# A nanobody interface with a HigA family antidote protein

The target is an addiction module antidote protein of the HigA family, from Bacteroidota.

Target sequence: MSTYKVIGNDGRELRPAFPTHPGEVLEMELEARELKKSSFAMDLRMYPSHFSDILKGRRGISAAIALKLEKALGIDAAFWLRMQMDYDLAIERQKLVEA

Starting nanobody, numbered sequentially along its chain: EVQLVESGGGLVQAGGSLRLSCAASGFLSSRDTNYWYRQAPGKEREWVAAITSSGYTMYADSVKGRFTISRDNSKNTVYLQMNSLKPEDTAVYYCNVRELSRSKPKGNYWGQGTQVTVSS

Predicted complex (target, then binder):
């Protein structure tokens, strides 16, 4: 069976939903709000390396971090945790298919 | 001060579509987070959809795949496109804007609501 890459009107690939890691969404929000990553990490009292790992998708968003983000960005902690859950499930489901 | 006015509600048969609009008067920033909520008679208000400052969208499981939230900053308007409507979508729909400030969401603004009724 063949799979297709579907390209939307804006030139972006449209494909079956693989959830976005919440770190990618966070990076997009910082950019849209013109917030610098290092300064923001310091405001959250977080080591820059740990924050960088979150943005790059190497580290997940815990409930504690989600609450810090809610306070700092006005995006509910539940939304951050839902994004993390969706990503984690997609990763685990992909492992089952590849086995 | 921000005032929000919803429109586009009405009576529609199951399977039909409606597009709700939430027009903002006053100063609305592209950095604000916009939400849609709904409240059916006798139930608590529930979240339906959100669009963030970067344009990332999220949906309640009950509407995912059927509803689409969007924002047009040039018109200070947020939309909710509702397709494949079901009787259980019947509710008053409210838009909500959380105005950001340096310290916290400064304002939490609600519209008056627009009635959506889906008949079988």
């Amino acid at each position: 069976m063949s799979t297709y890459k579907v390209i939307g009107n804006d030139g972006r690939e449209l494909r079956p939903a693989f959830p976005t890691h919440p770190g990618e969404v966070l990076e997009m929000e910082l950019e849209a709000r013109e917030l610098k990553k290092s300064s923001f990490a310091m405001d959250l009292r977080m080591y820059p390396s740990h924050f960088s790992d979150i943005l790059k998708g190497r580290r997940g968003i815990s409930a504690a971090i989600a609450l810090k983000l809610e306070k700092a960005l006005g995006i509910d902690a539940a939304f951050w945790l839902r994004m993390q859950m969706d990503y984690d499930l997609a990763i685990e489901r992909q492992k089952l298919v590849e086995a | 001060e921000v005032q929000l006015v919803e429109s586009g509600g009405g009576l529609v048969q199951a399977g039909g579509s409606l597009r709700l609009s939430c027009a903002a008067s006053g100063f609305l920033s592209s950095r604000d987070t916009n939400y849609w909520y709904r409240q059916a008679p006798g139930k608590e208000r529930e979240w339906v959809a959100a669009i963030t400052s970067s344009g990332y969208t999220m949906y309640a499981d009950s509407v995912k795949g059927r509803f689409t939230i969007s924002r047009d900053n040039s018109k200070n308007t947020v939309y909710l496109q509702m397709n494949s409507l079901k009787p259980e979508d019947t509710a008053v729909y409210y838009c909500n804007v959380r105005e950001l400030s340096r310290s916290k969401p400064k304002g939490n603004y609600w519209g008056q609501g627009t009635q959506v009724t889906v008949s079988s």

All structures and effects on binding described here come from computation, not from experiment.

## CDR1 and CDR2 along the target's helices

The first variant, Arg31Lys/Tyr56Asn, is predicted to bind far worse than the starting design, which remains the reference. In that design, Arg31 of CDR1 lies against target Arg33, and Tyr56 of CDR2 covers target Val25 and Met83. The variant yields no reliable model of the complex. Small, polar asparagine seems a poor substitute for a ring on this hydrophobic patch, but either swap could be responsible.

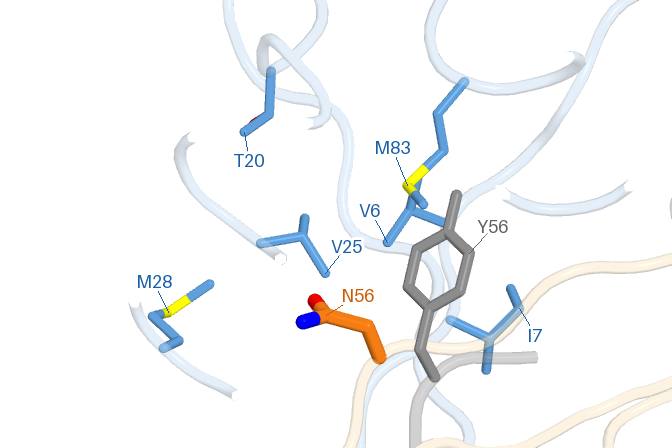
Tyr56Asn near target Val25, Met28 and Met83, with the old side chain gray, the new one orange and target residues blue. These views use one predicted model apiece and draw its polar contacts as dashes; a bond that most other predictions lack is treated as absent in the text.

Against the target, Ser53Leu/Ser54Ala performs better than the reference in the prediction and takes its place. In CDR2, Leu53 trades serine's hydrogen bond to target Arg33 for packing against both Ala32 and Arg33. Ala54 loses a side-chain hydrogen bond to target Glu29 but keeps the backbone one and still rests on Met28 and Glu29. A methyl group may suit this partly nonpolar spot. Binder Ser103 also gains packing and a hydrogen bond at target Ala72.

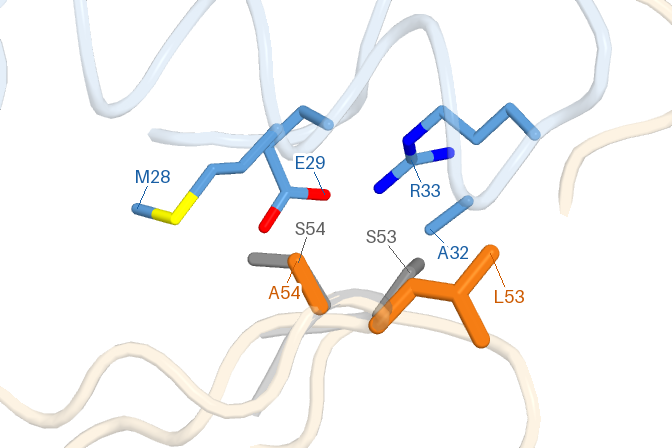
Ser53Leu and Ser54Ala beside target Met28, Glu29, Ala32 and Arg33.

Taken together, Met58Val/Arg98Asn appear to disfavor predicted binding, and neither swap is kept. Met58 of CDR2 reaches target Phe79, Arg82 and Met83, whereas the shorter valine only grazes the first two. In CDR3, Arg98 forms a salt bridge with target Asp76, while neutral asparagine merely brushes Gly74. Lost reach and lost charge pairing are both plausible causes.

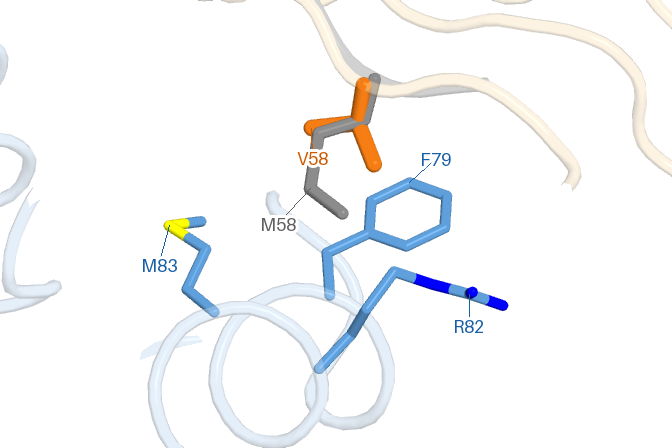
Met58Val beside target Phe79, Arg82 and Met83.

## CDR3 and the center of the interface

The Leu100Ala/Arg102Tyr variant probably binds better, according to the model, and becomes the reference. In CDR3, Leu100 packs against target Leu73, while alanine only skims Ala72 and Leu73. Arg102 hardly reaches target Leu35, but tyrosine settles against Asp43. The ring's broad surface may be useful here, and a smaller residue at 100 may let the loop sit differently. The gain comes even though binder Met58 loses its packing on target Arg82 and Met83, and Ser103 its hydrogen bond to target Ala72.

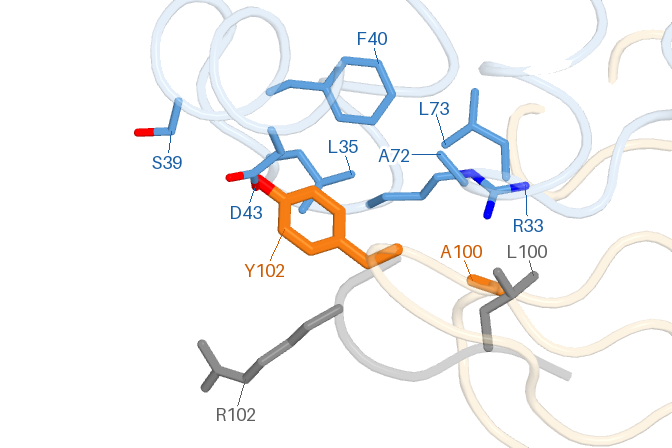
Leu100Ala and Arg102Tyr with target residues including Leu35, Asp43, Ala72 and Leu73.

The computed interface for Thr33Ile/Ser101Leu is likely far worse than that of the reference. Binder Thr33, in CDR1, hydrogen-bonds to target Arg33 and packs against Ile75. Isoleucine touches both but has no hydroxyl for the bond, and binder Arg31 also loses its backbone hydrogen bond to target Arg33. Leu101 in CDR3 stays as marginal as serine near target Ala72. The lost polar contacts are a likely cause, though the swaps are not separated.

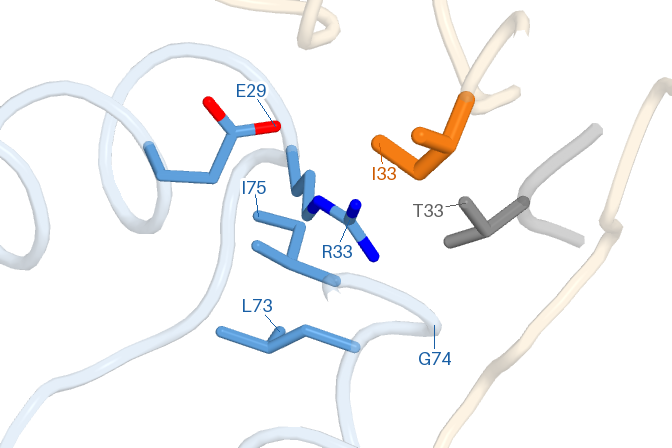
Thr33Ile among target Glu29, Arg33, Leu73, Gly74 and Ile75.

Ala54Ser/Met58Arg is predicted to perform far worse than the reference, and no dependable binding geometry emerges. Before the swaps, Ala54 sits against target Met28 and Glu29, and Met58 against Phe79. Serine at 54 was compatible with the starting complex, so suspicion falls more on Arg58, which would bring a positive charge to a hydrophobic contact near target Arg82.

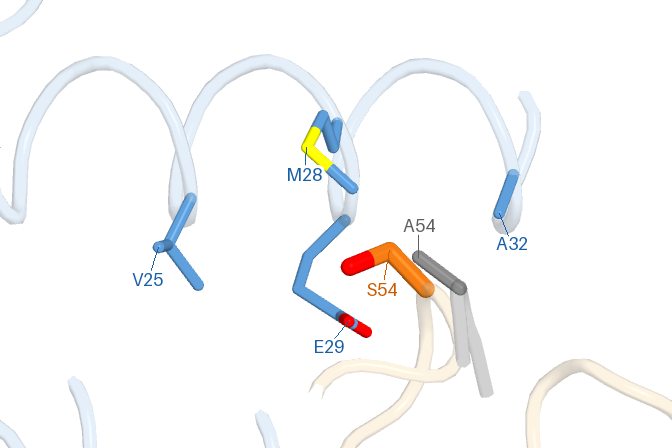
Ala54Ser, laid onto the reference pose, near target Val25, Met28, Glu29 and Ala32.

In combination, Arg98Gly/Tyr102Asp appear to weaken predicted binding. Glycine removes the salt bridge to target Asp76 and only brushes Gly74. Asp102 gives up the ring's packing on target Asp43, which it might repel, and makes just a faint contact with Lys71. Binder Thr33 also loses its hold on target Arg33 and Ile75, although Met58 regains target Met83.

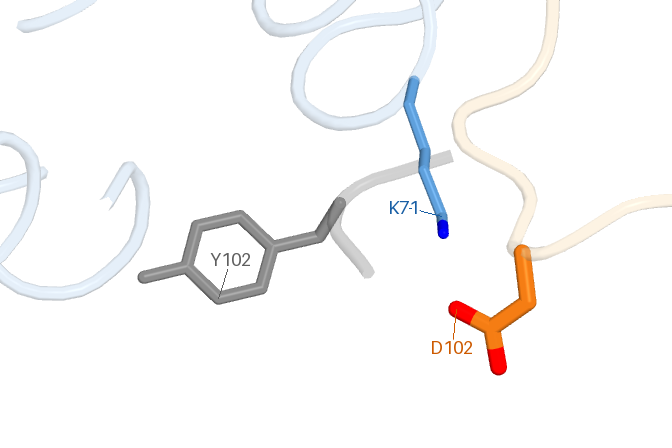
Tyr102Asp near target Lys71, with the old binder laid onto the new pose.

The Leu53Ser/Tyr102Phe variant is expected to bind about as well as the reference, which stays unchanged. Ser53 gives up target Ala32, keeps Arg33 and makes a backbone hydrogen bond to Glu29. Phe102 packs against target Phe40, Leu44 and Ala72 as well as Asp43. The tyrosine hydroxyl therefore seems dispensable, unless the two swaps offset each other.

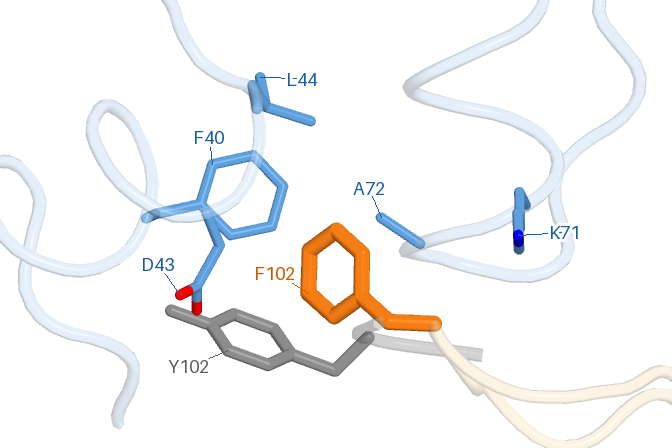
Tyr102Phe among target Phe40, Asp43, Leu44, Lys71 and Ala72, with the old binder laid onto the new pose.

For Thr33Arg/Tyr56Phe, the computed interface is likely far worse than the reference's, with no trustworthy placement of the binder. Compact Thr33 fits against target Ile75 while hydrogen-bonding to target Arg33. An arginine there could crowd the site and face a like charge. Phenylalanine keeps the ring that covers target Val25 and Met83, so it looks the milder swap, although that is not tested separately.

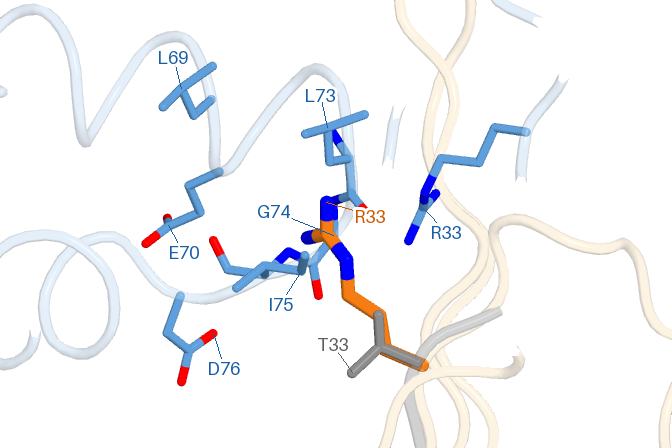
Thr33Arg, laid onto the reference pose, near target Arg33, Leu73, Gly74 and Ile75.

## The surface around target Gly74 and Phe79

Against the target, Tyr35Ala/Met58Ile performs far worse than the reference in the model. Tyr35 of CDR1 hydrogen-bonds to the backbone of target Gly74 and Asp76 and packs against Asp76 and Phe79. Alanine makes no lasting contact, while Ile58 still meets Phe79 as methionine does. Binder Arg31 and Thr33 lose their hydrogen bonds to target Arg33. New contacts, from Thr33 to target Gly74 and from framework Trp47 to target Arg82, evidently do not compensate.

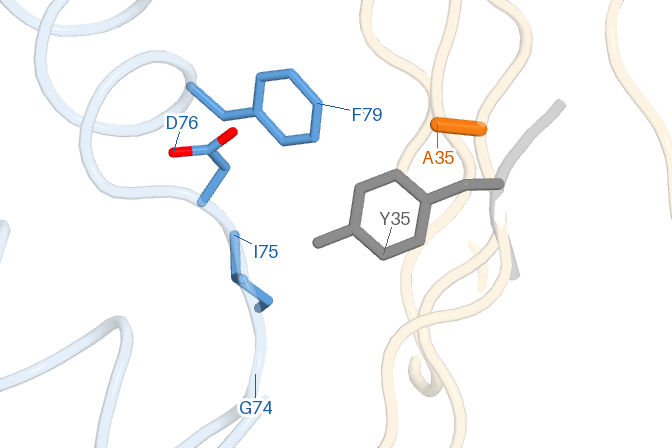
Tyr35Ala beside target Gly74, Ile75, Asp76 and Phe79.

Together, Tyr35Trp/Ala100Leu appear to disfavor predicted binding strongly. Tryptophan preserves the packing against target Asp76 and Phe79 but not tyrosine's hydrogen bonds, suggesting that an aromatic ring alone is insufficient. Leu100 restores packing on target Leu73 and adds Gly74, yet reverses a swap from an earlier improvement and may share the blame. Binder Arg31 again loses its backbone hydrogen bond to target Arg33.

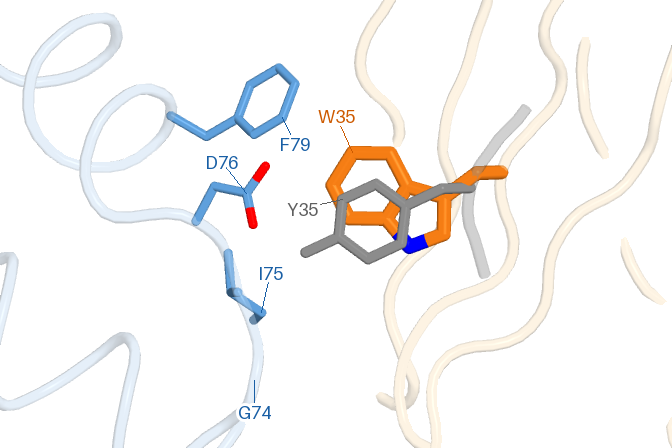
Tyr35Trp beside target Gly74, Ile75, Asp76 and Phe79.

## The surface around target Glu29 and Arg33

The Asp32Asn/Leu53Ser variant probably binds better, by prediction, and becomes the reference. Asp32 in CDR1 has no persistent target contact, and asparagine only brushes target Arg33. Ser53 leaves target Ala32 but keeps Arg33 and hydrogen-bonds to Glu29 through both backbone and side chain. Binder Ser103 gains a hydrogen bond to target Asp43, while Arg31 loses its backbone bond to target Arg33 and Thr52 its packing on Glu29. Leu53Ser gave no net gain alongside Tyr102Phe, so Asn32 may contribute, though its own contacts do not show how.

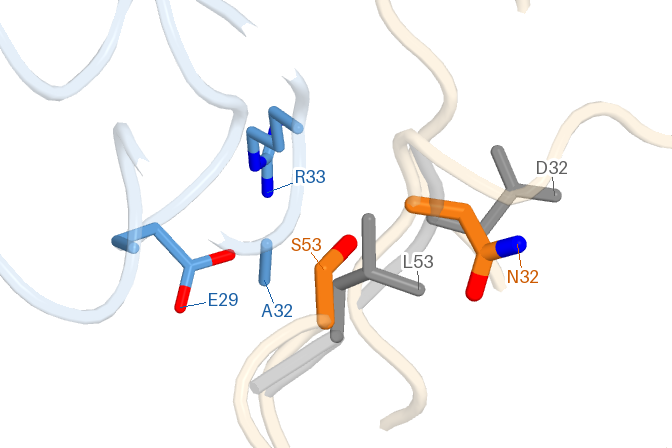
Asp32Asn and Leu53Ser near target Glu29, Ala32 and Arg33.

The computed interface for Thr52Val/Ser103Asp is likely far worse than that of this reference. Valine resembles CDR2's Thr52 in shape and packs against target Glu29 and Ile75, but cannot keep the hydrogen bond to Glu29. Ser103 in CDR3 packs against target Phe40 and Asp43 and hydrogen-bonds to the latter. Aspartate loses these contacts, plausibly through charge repulsion. Each swap thus removes a hydroxyl that served a target carboxylate, and added packing by binder Ala50 and Met58 does not make up for the changes.

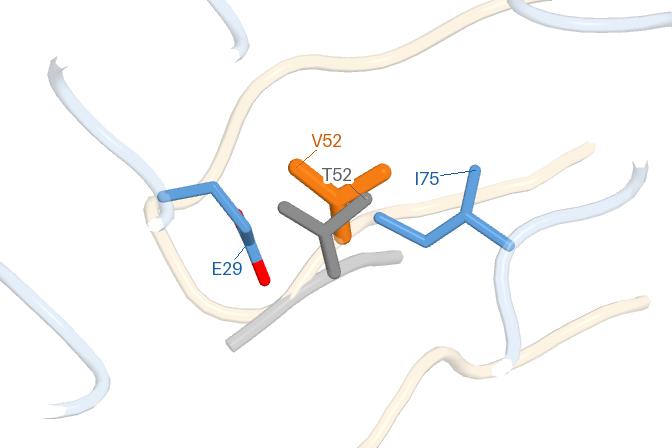
Thr52Val beside target Glu29 and Ile75.

Ser53Arg/Ser103Lys is predicted to perform worse than the reference. Arg53 keeps the backbone hydrogen bond to target Glu29 but loses the side-chain one, instead bonding to the backbone of Ala32 and packing along Ala32 and Arg33. Lys103 scarcely reaches target Asp43, so an opposite charge does not reproduce serine's close fit. Binder Arg31 also lets go of target Arg33, and Tyr59 loses its backbone hydrogen bond to target Arg82.

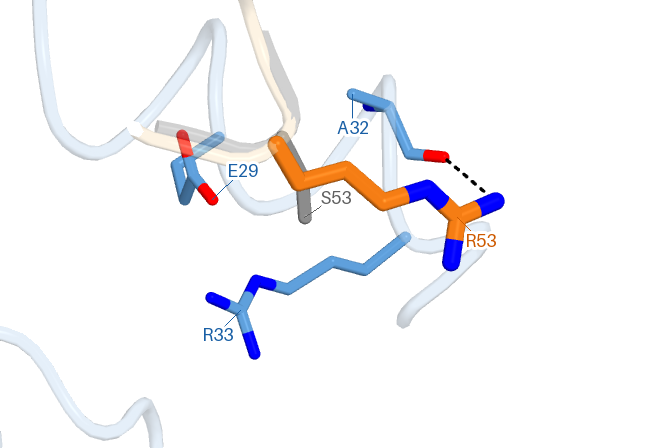
Ser53Arg beside target Glu29, Ala32 and Arg33.

As a pair, Ser53Gln/Tyr102Ala appear to disfavor predicted binding. Glutamine packs against target Ala32 and Arg33 and retains only the backbone hydrogen bond to Glu29. Tyr102, which in this reference rests on target Leu35, gives way to an alanine that just grazes Asp43, and neighboring Ser103 loses its hydrogen bond to that residue. Since leucine was accommodated at 53 with similar packing, the missing ring may matter more.

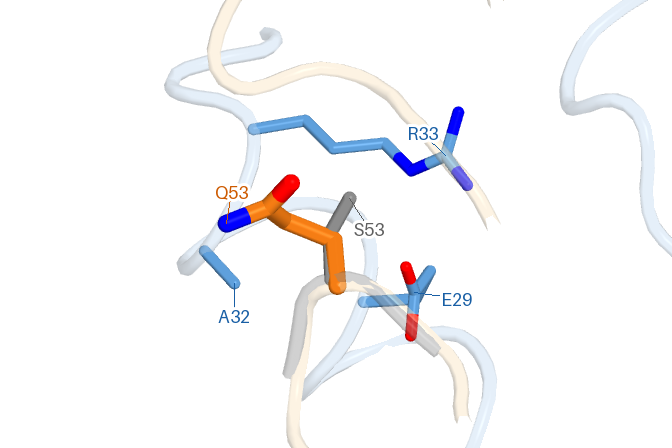
Ser53Gln beside target Glu29, Ala32 and Arg33.

The Thr52Ser/Ser53Thr variant probably binds far worse, and the modelled binder shifts on the target. Both original residues hydrogen-bond to target Glu29, with Thr52 also packing on Ile75. Afterward, Ser52 has no stable contact and Thr53 only skims target Pro16. Binder Ala54, Tyr56 and Tyr59 lose contacts with target Met28, Met83 and Arg82, respectively. Both hydroxyls remain, so the placement of a methyl group may be what seats this loop.

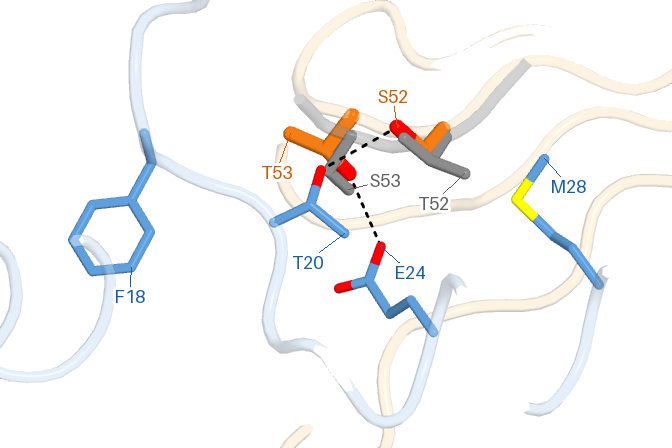
Thr52Ser and Ser53Thr near target Phe18, Thr20, Glu24 and Met28, with the old binder laid onto the new pose.

For Thr52Ser/Arg98Phe, the computed interface is likely far worse than the reference's, and no convincing complex is obtained. Serine lacks the methyl group with which threonine can pack against target Ile75, and phenylalanine cannot replace the salt bridge to target Asp76. Both positions also featured in earlier losses, so neither swap can be singled out.

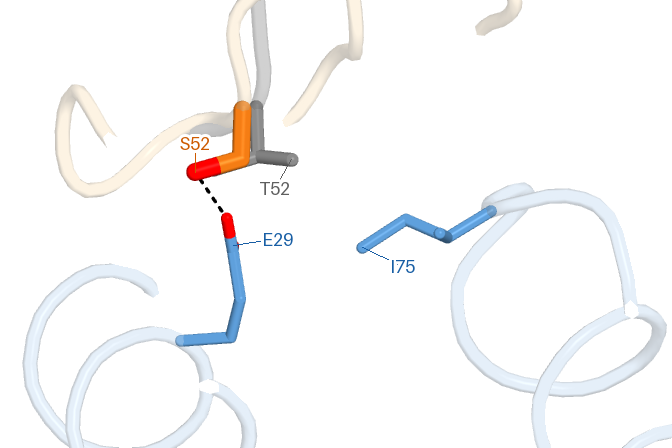
Thr52Ser near target Glu29 and Ile75.

## The interface as a whole

The best design is the reference established by Asp32Asn/Leu53Ser. It differs from the start by Asp32Asn/Ser54Ala/Leu100Ala/Arg102Tyr, with position 53 back at serine. It is predicted to bind far better than the starting design, and its interface is modelled with confidence.

Final sequence: EVQLVESGGGLVQAGGSLRLSCAASGFLSSRNTNYWYRQAPGKEREWVAAITSAGYTMYADSVKGRFTISRDNSKNTVYLQMNSLKPEDTAVYYCNVREASYSKPKGNYWGQGTQVTVSS

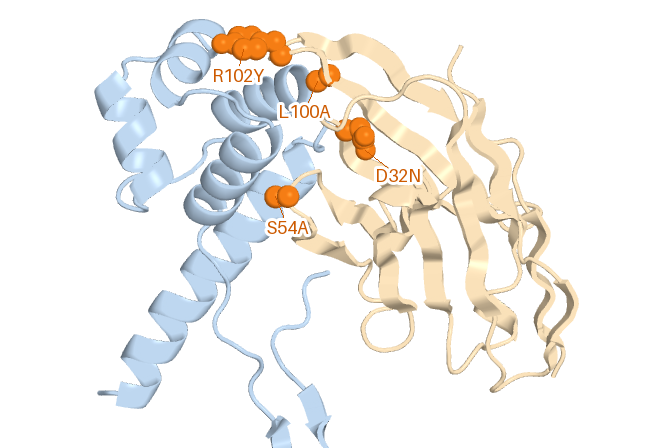
The final complex, with the target pale blue, the binder pale orange and side chains that differ from the start as orange spheres.

Because every variant changes two residues, the preferences of single positions are inferences. At the center, the predictions favor side chains that combine packing with a hydrogen bond: binder Thr33 against target Arg33 and Ile75, Tyr35 against the Gly74 to Asp76 loop and Phe79, and Thr52 against Glu29 and Ile75. Binder Arg98 supplies the positive partner for target Asp76.

On the target's hydrophobic surface, they favor Tyr56 over Val25 and Met83, flexible Met58 with framework Trp47 at Phe79, and a small alanine at 54 against Met28. Framework Asp61 pairs with target Arg82, though it is never varied. Position 53 accepts serine or leucine, and the best design has neutral asparagine at 32. In CDR3, the favored arrangement is a small residue at 100, an aromatic ring at 102 and serine at 103 beside target Asp43.

The predictions argue against removing the hydroxyls at binder positions 33, 35 and 52, trimming Thr52 to serine, or giving up the charge at 98. They also disfavor variants that place arginine at 33 or 58, near the target's own arginines, or aspartate at 102 or 103, near its Asp43.